# Side-chain replacements in a nanobody against a Streptomyces ferredoxin

A tyrosine flanked by arginines is the landmark of this site on a Streptomyces ferredoxin. It lies on a helical surface that also presents a histidine and a phenylalanine to the binder, a 115-residue nanobody. No experiment underlies this account: structures and outcomes alike are computed.

Target sequence: MTNGTVAAPTPAAPAALPGLTAAVREVLRLPTRDTVTDSQARGADCVWCGRGALNAETAVDLGEQHDETGTGWFPRACLKCAADRAHKGLFAHTPACEQCVDEAVLCPVGRALYRLVREGRRA

Starting nanobody: QVQLQESGGGLVQAGGSLRLSCAVSGITSIPDLVYWYRQAPGKQRELVAIISSLGYINYADSAKGRFTISRDNTKNTVYLQMDNLKPEDTAVYYCNAVADFESYWGQGTQVTVSS

Numbering runs sequentially along each chain and follows no antibody scheme. At the outset, the nanobody's CDR1 and CDR3 meet the target around Tyr114 and Arg118, while CDR2 spans the target's Phe91, His87 and Arg121. Each round alters the nanobody, building on the best design so far.

## Round 1: L54W

Against the target, the L54W variant is predicted to perform on par with the starting design. Leu54, in CDR2, rests on the target's Gly120 and Arg121, whereas tryptophan touches only Arg121. The large ring is accommodated without apparent benefit, and leucine stays.

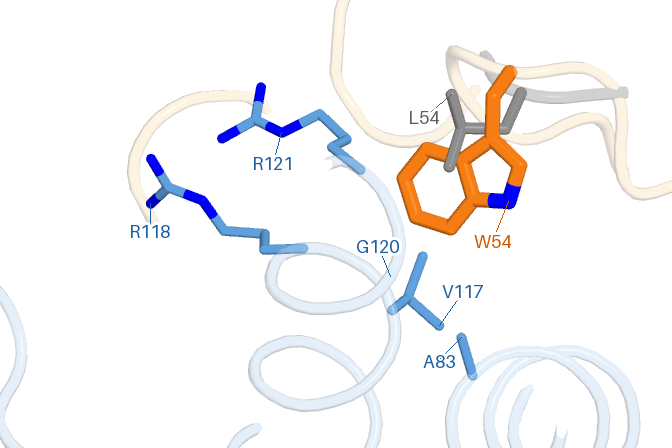
The L54W replacement beside target Gly120 and Arg121, with the old side chain gray, the new one orange and target residues blue. Throughout, dashed lines are the polar contacts of just the one model drawn; the text follows the consensus of the predictions, so the two can differ.

## Round 2: N58R

The N58R variant, modelled in complex with the target, is seemingly no different as a binder. Asparagine and arginine at this CDR2 position both lie against the target's Phe91. The added charge finds no acidic partner, and Asn58 remains.

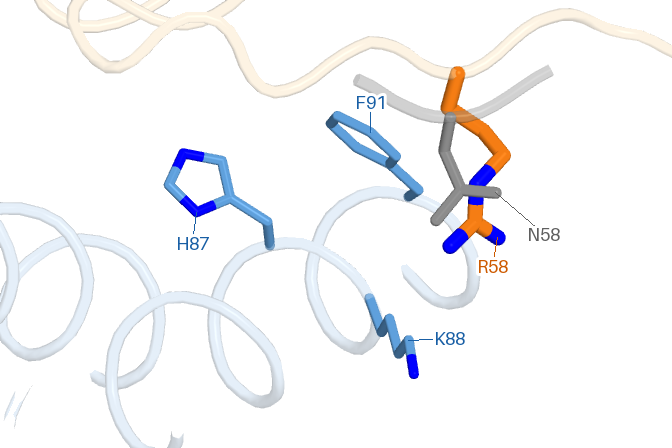
N58R with target His87, Lys88 and Phe91.

## Round 3: D100G

In the D100G variant, the predicted bond with the target is about as strong as in the best design so far. Glycine keeps this CDR3 residue's backbone hydrogen bond to the target's Tyr114 but gives up the salt bridge to Arg118. That ion pair appears dispensable, though Asp100 is retained.

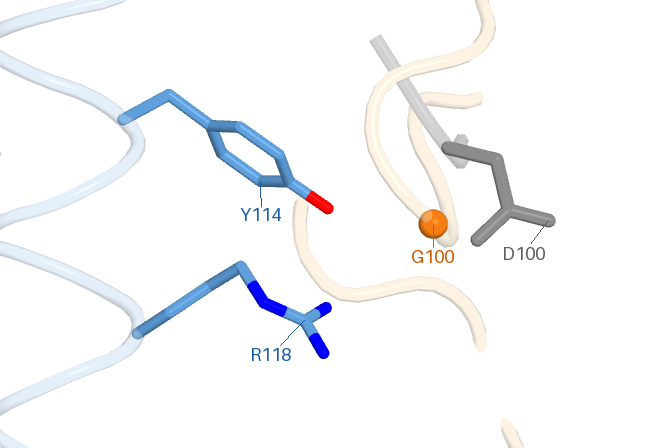
D100G with target Tyr114 and Arg118.

## Round 4: S52I

The S52I variant is predicted to perform worse than the best design so far. Ser52, in CDR2, only grazes the target's His87 and Val117, and the isoleucine variant cannot be placed reliably. The space may be too tight for a larger side chain, so serine stays.

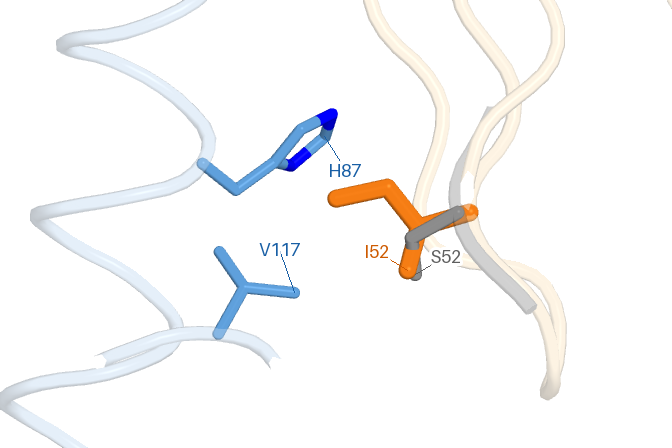
S52I with target His87 and Val117.

## Round 5: D32Q

Modelled with the target, the D32Q variant seems a far weaker binder. Asp32, in CDR1, forms salt bridges with the target's Arg118 and Arg121, lies against Tyr114 and Arg118, and hydrogen-bonds to the tyrosine. Glutamine, polar but uncharged, yields no dependable model and is dropped. The negative charge probably matters.

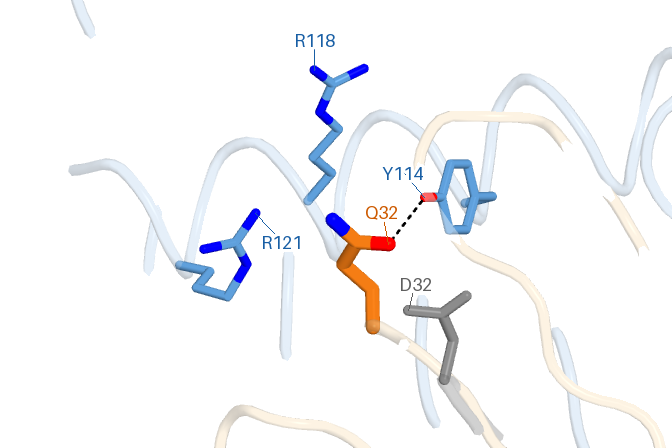
D32Q with target Tyr114, Arg118 and Arg121.

## Round 6: D32M

With D32M, the computed bond with the target is far weaker than in the best design so far. Methionine offers a flexible, nonpolar chain in place of the salt bridges, and the binding position is again uncertain. Both results suggest that the target's arginines call for a short acidic partner, and Asp32 stays.

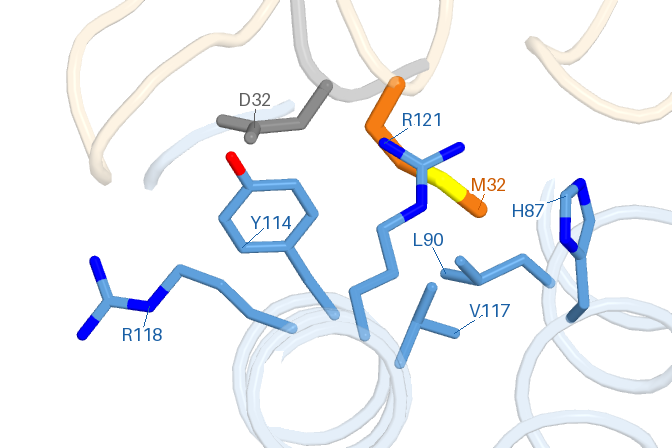
D32M with target Tyr114, Val117, Arg118 and Arg121.

## Round 7: L54H and I57Y

The variant combining L54H and I57Y is predicted to outperform the best design so far, and both CDR2 replacements are carried forward. His54 keeps leucine's contacts with the target's Gly120 and Arg121, adds hydrogen bonds to their backbone and reaches His87. Ile57 merely brushes the target's His87, and Tyr57 makes no lasting contact.

Nearby, the nanobody's Ser52 now touches and hydrogen-bonds to the target's His87, and its Tyr56 meets the target's Lys88. A compact polar ring plausibly suits exposed backbone, but neither replacement is tested alone, so the credit belongs to the pair.

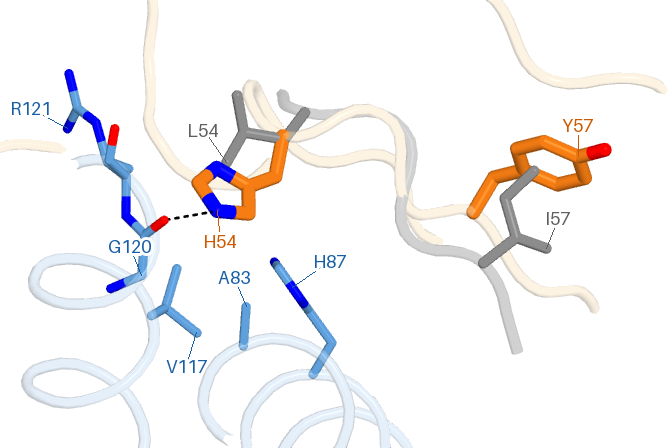
L54H and I57Y with target His87, Gly120 and Arg121.

## Round 8: Y56F

The Y56F variant is seemingly a weaker binder in the model and is set aside. Tyr56, in CDR2, lies on the target's His87 and Lys88. Phenylalanine instead meets Lys80, Ala83, Asp84 and His87, hydrogen-bonding to the last through its own backbone. Meanwhile the nanobody's Ser52 and His54 lose hold of His87, so the ring's new position may unsettle the loop.

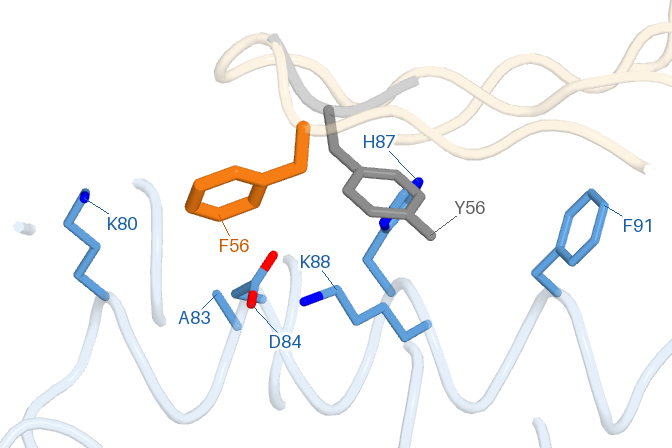
Y56F with target Lys80, Ala83, Asp84, His87 and Lys88.

## Round 9: I50W

In the I50W variant, the predicted bond with the target is far weaker. Ile50, in CDR2, makes a hydrophobic contact with the target's Phe91, while the tryptophan variant has no trustworthy placement. An indole ring is probably too bulky here, and isoleucine stays.

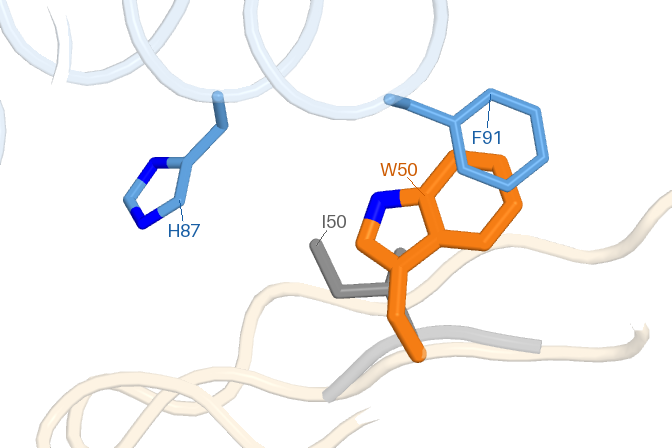
I50W, laid onto the earlier design's pose, with target His87 and Phe91.

## Round 10: S52N and Y59F

Together, S52N and Y59F are predicted to perform worse than the best design so far, and neither is kept. In CDR2, Asn52 preserves serine's contact and hydrogen bond with the target's His87, and Phe59, like tyrosine, only skims the target's Phe91. Other contacts are traded: the nanobody's Ile50 gains His87 while His54 loses it, and Tyr56 leaves the target's Lys88. This round cannot separate the two effects.

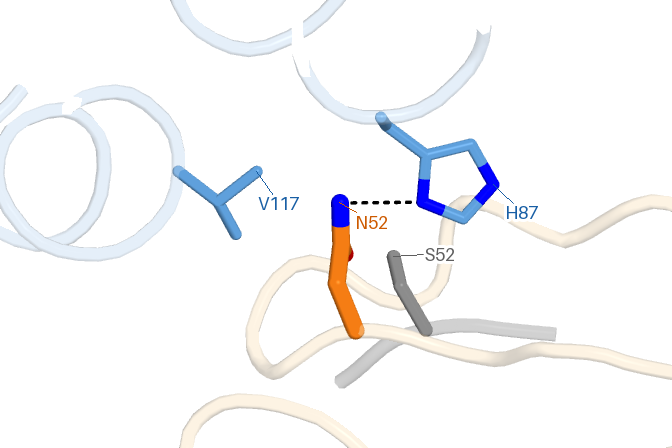
S52N with target His87 and Val117.

## Round 11: N96Y

The modelled N96Y variant appears to be a much weaker binder and is discarded. Asn96, in CDR3, has no persistent target contact. Tyrosine reaches the target's Ala104 and hydrogen-bonds to its backbone, while the nanobody's His54 parts from the target's His87. These changes hardly explain so large a decline.

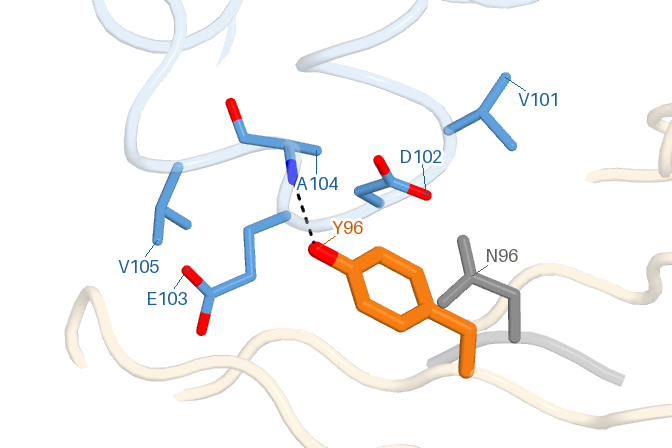
N96Y with target Val101, Asp102, Ala104 and Val105.

## Round 12: L33V

With L33V, the computed bond with the target is stronger than in the best design so far, and the replacement is carried forward. Leucine and valine at this CDR1 position both rest on the target's Tyr114. The hydrogen bond to that tyrosine, however, passes from the nanobody's Asp32 to its Tyr35, and Asp32 settles against the target's Arg118. The nanobody's Ile50 gains the target's His87, while Leu47 leaves Pro95. The shorter side chain may let its neighbours seat more comfortably.

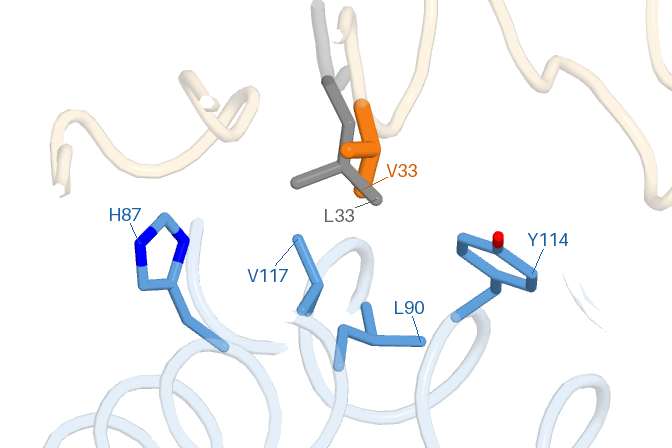
L33V with target Leu90, Tyr114 and Val117.

## Round 13: P31N

Against the target, the P31N variant is predicted to perform far worse, so proline stays. Pro31, in CDR1, scarcely reaches the target's Arg121, and asparagine holds no stable contact. The losses lie elsewhere: the nanobody's Arg45 gives up a salt bridge to the target's Asp102, and His54 and Asn58 lose hydrogen bonds to the target's Asp84 and His87, respectively. Proline's rigidity may shape the loop and thereby orient the binder.

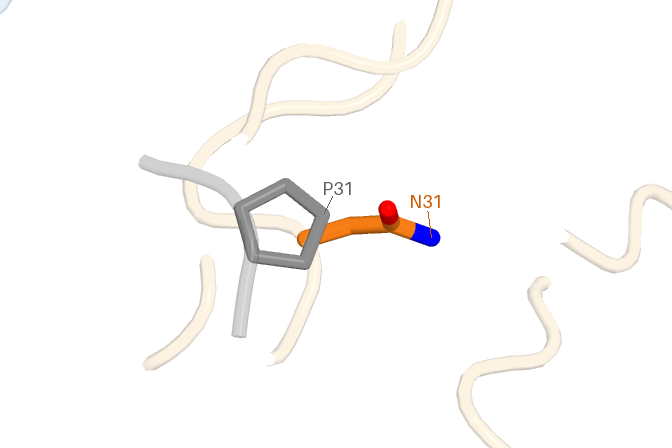
P31N, with no target residue close enough to be drawn.

## Round 14: Y59F and S103K

The variant bearing Y59F and S103K seems a far weaker binder when modelled, and both are dropped. Tyr59 is only marginally in contact with the target's Phe91, whereas Ser103, in CDR3, touches the target's Asp102 and hydrogen-bonds to the backbone of its Val101. No reliable complex emerges. Lysine may be too long for that close approach, but Y59F could also contribute.

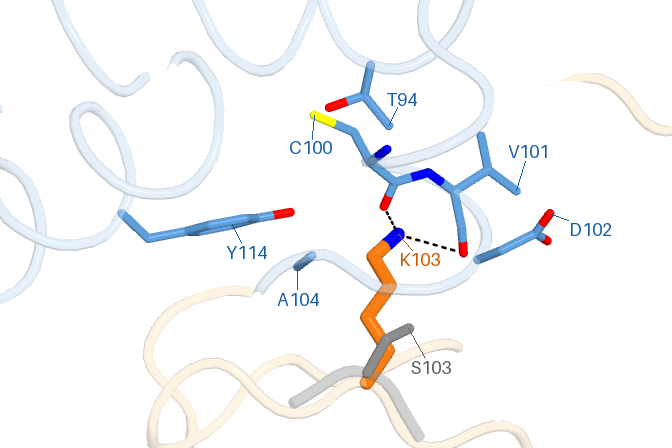
S103K with target Val101, Asp102 and Ala104.

## Round 15: I50L and S53Y

With I50L and S53Y together, the predicted bond with the target is weaker, and neither is adopted. Leu50 keeps the target's Phe91 but loses His87. Ser53, also in CDR2, touches and hydrogen-bonds to the target's Arg121; tyrosine lies on Val117 and Arg121 and bonds to the backbone of both and of Gly120. The nanobody's His54 and Asn58, however, lose their hydrogen bonds to the target's Asp84 and His87. Local gains apparently fail to offset the disturbance along the loop.

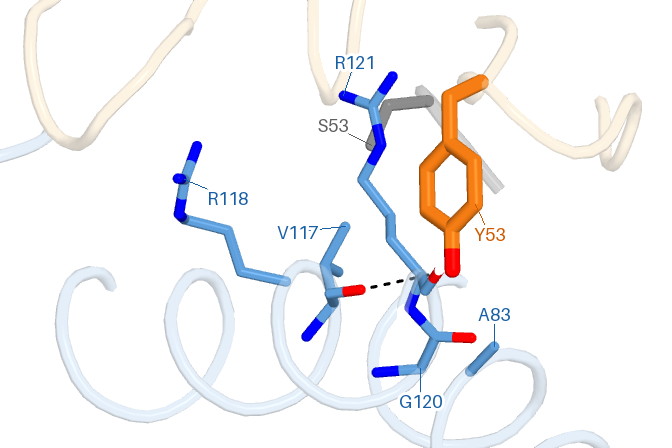
S53Y with target Val117, Gly120 and Arg121.

## Round 16: V98A

The V98A variant is predicted to perform far worse than the best design so far. Val98, in CDR3, sits against the target's Tyr114, and with alanine the complex cannot be modelled with assurance. Removing two methyl groups probably leaves a gap beside the ring, so valine stays.

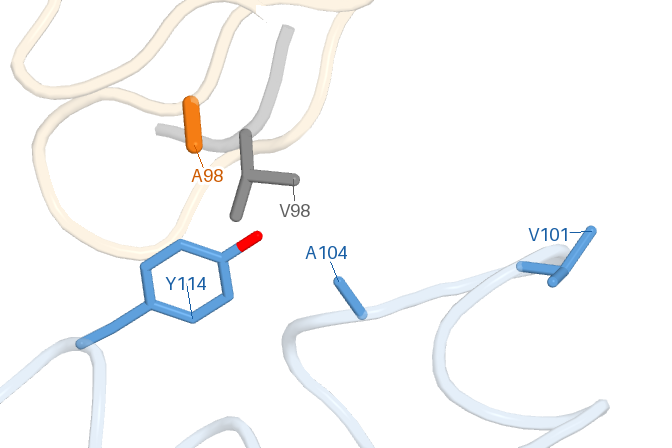
V98A with target Val101, Ala104 and Tyr114.

## Round 17: S52N

The S52N variant, modelled this time without Y59F, is seemingly a far weaker binder and is discarded. Asparagine retains the contact and hydrogen bond with the target's His87 and adds Val117. Yet the nanobody's Ser53 no longer rests on the target's Arg121, His54 loses its bond to Asp84, and Tyr56 leaves Lys88. As with isoleucine, extra volume here seems poorly tolerated.

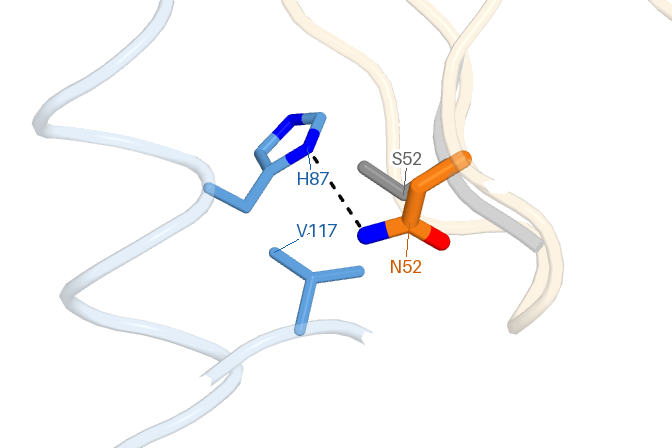
S52N with target His87 and Val117, the old binder laid onto the new pose.

## Round 18: I50R and S53F

In the variant with I50R and S53F, the computed bond with the target is far weaker, and neither is kept. Arginine brings charge to the spot where Ile50 meets the target's His87 and Phe91, while phenylalanine lacks the hydroxyl that Ser53 offers to the target's Arg121. No dependable placement results, and either replacement could be responsible.

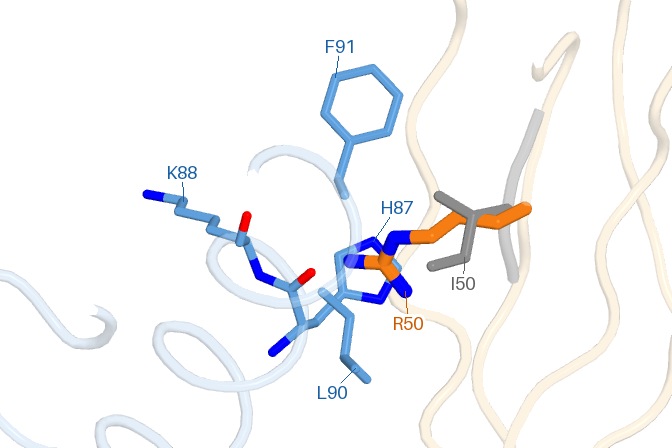
I50R, laid onto the earlier design's pose, with target His87, Lys88 and Phe91.

## Round 19: Y56L

The Y56L variant is predicted to perform better than the best design so far and is adopted. Tyr56 here contacts the target's Asp84, His87 and Lys88. Leucine keeps the first two, and the framework's Leu47 regains the target's Pro95. Since phenylalanine fares worse than tyrosine, removing the hydroxyl is unlikely to explain the gain; a smaller, non-aromatic side chain may simply fit better.

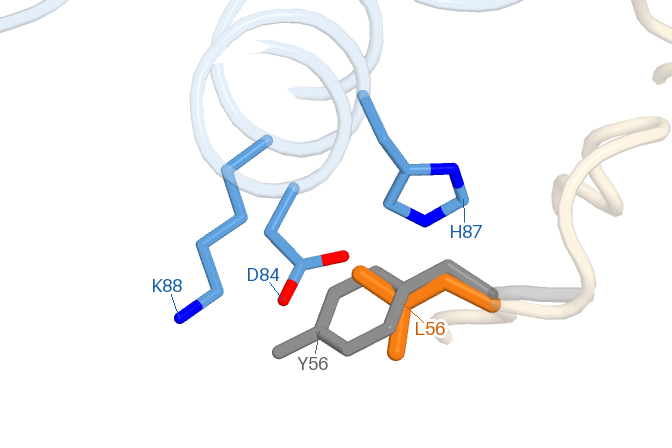
Y56L with target Asp84, His87 and Lys88.

## The resulting design

The best design overall carries L33V, L54H, Y56L and I57Y. It is predicted to bind far better than the starting nanobody, although confidence in its modelled interface is only moderate.

Final nanobody: QVQLQESGGGLVQAGGSLRLSCAVSGITSIPDVVYWYRQAPGKQRELVAIISSHGLYNYADSAKGRFTISRDNTKNTVYLQMDNLKPEDTAVYYCNAVADFESYWGQGTQVTVSS

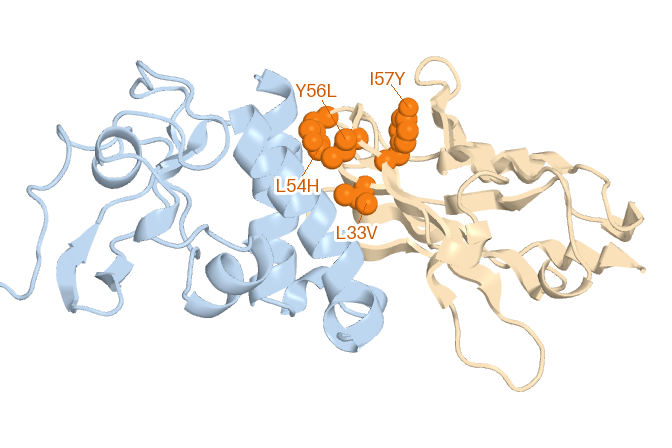
The whole final complex, with the target pale blue, the binder pale orange and side chains that differ from the start as orange spheres.

## What this target wants from a binder

Around the target's Tyr114, the predictions favor valines at nanobody positions 33 and 98, with Tyr35 supplying a hydrogen bond. They favor aspartate at 32, facing the target's Arg118 and Arg121, and proline at 31. The charge of the nanobody's Asp100 appears optional.

Along the target's His87 and Phe91, they favor isoleucine at 50, a small serine at 52 and leucine at 56. Histidine at 54, which in the final model hydrogen-bonds to the target's Asp84, is supported only together with Tyr57. Serine at 53 and 103 provides short polar contacts, though both are varied only alongside other replacements. The nanobody's Phe101 and framework residues Tyr37, Arg45, Leu47 and Trp105 also line the interface but remain untested.

The predictions argue against neutralizing position 32, trimming 98 to alanine, enlarging 52, or placing tryptophan at 50, phenylalanine at 56 or tyrosine at 96. Added contacts at one position can coincide with losses elsewhere, and the modelled surface generally favors compact side chains that leave their neighbours well seated.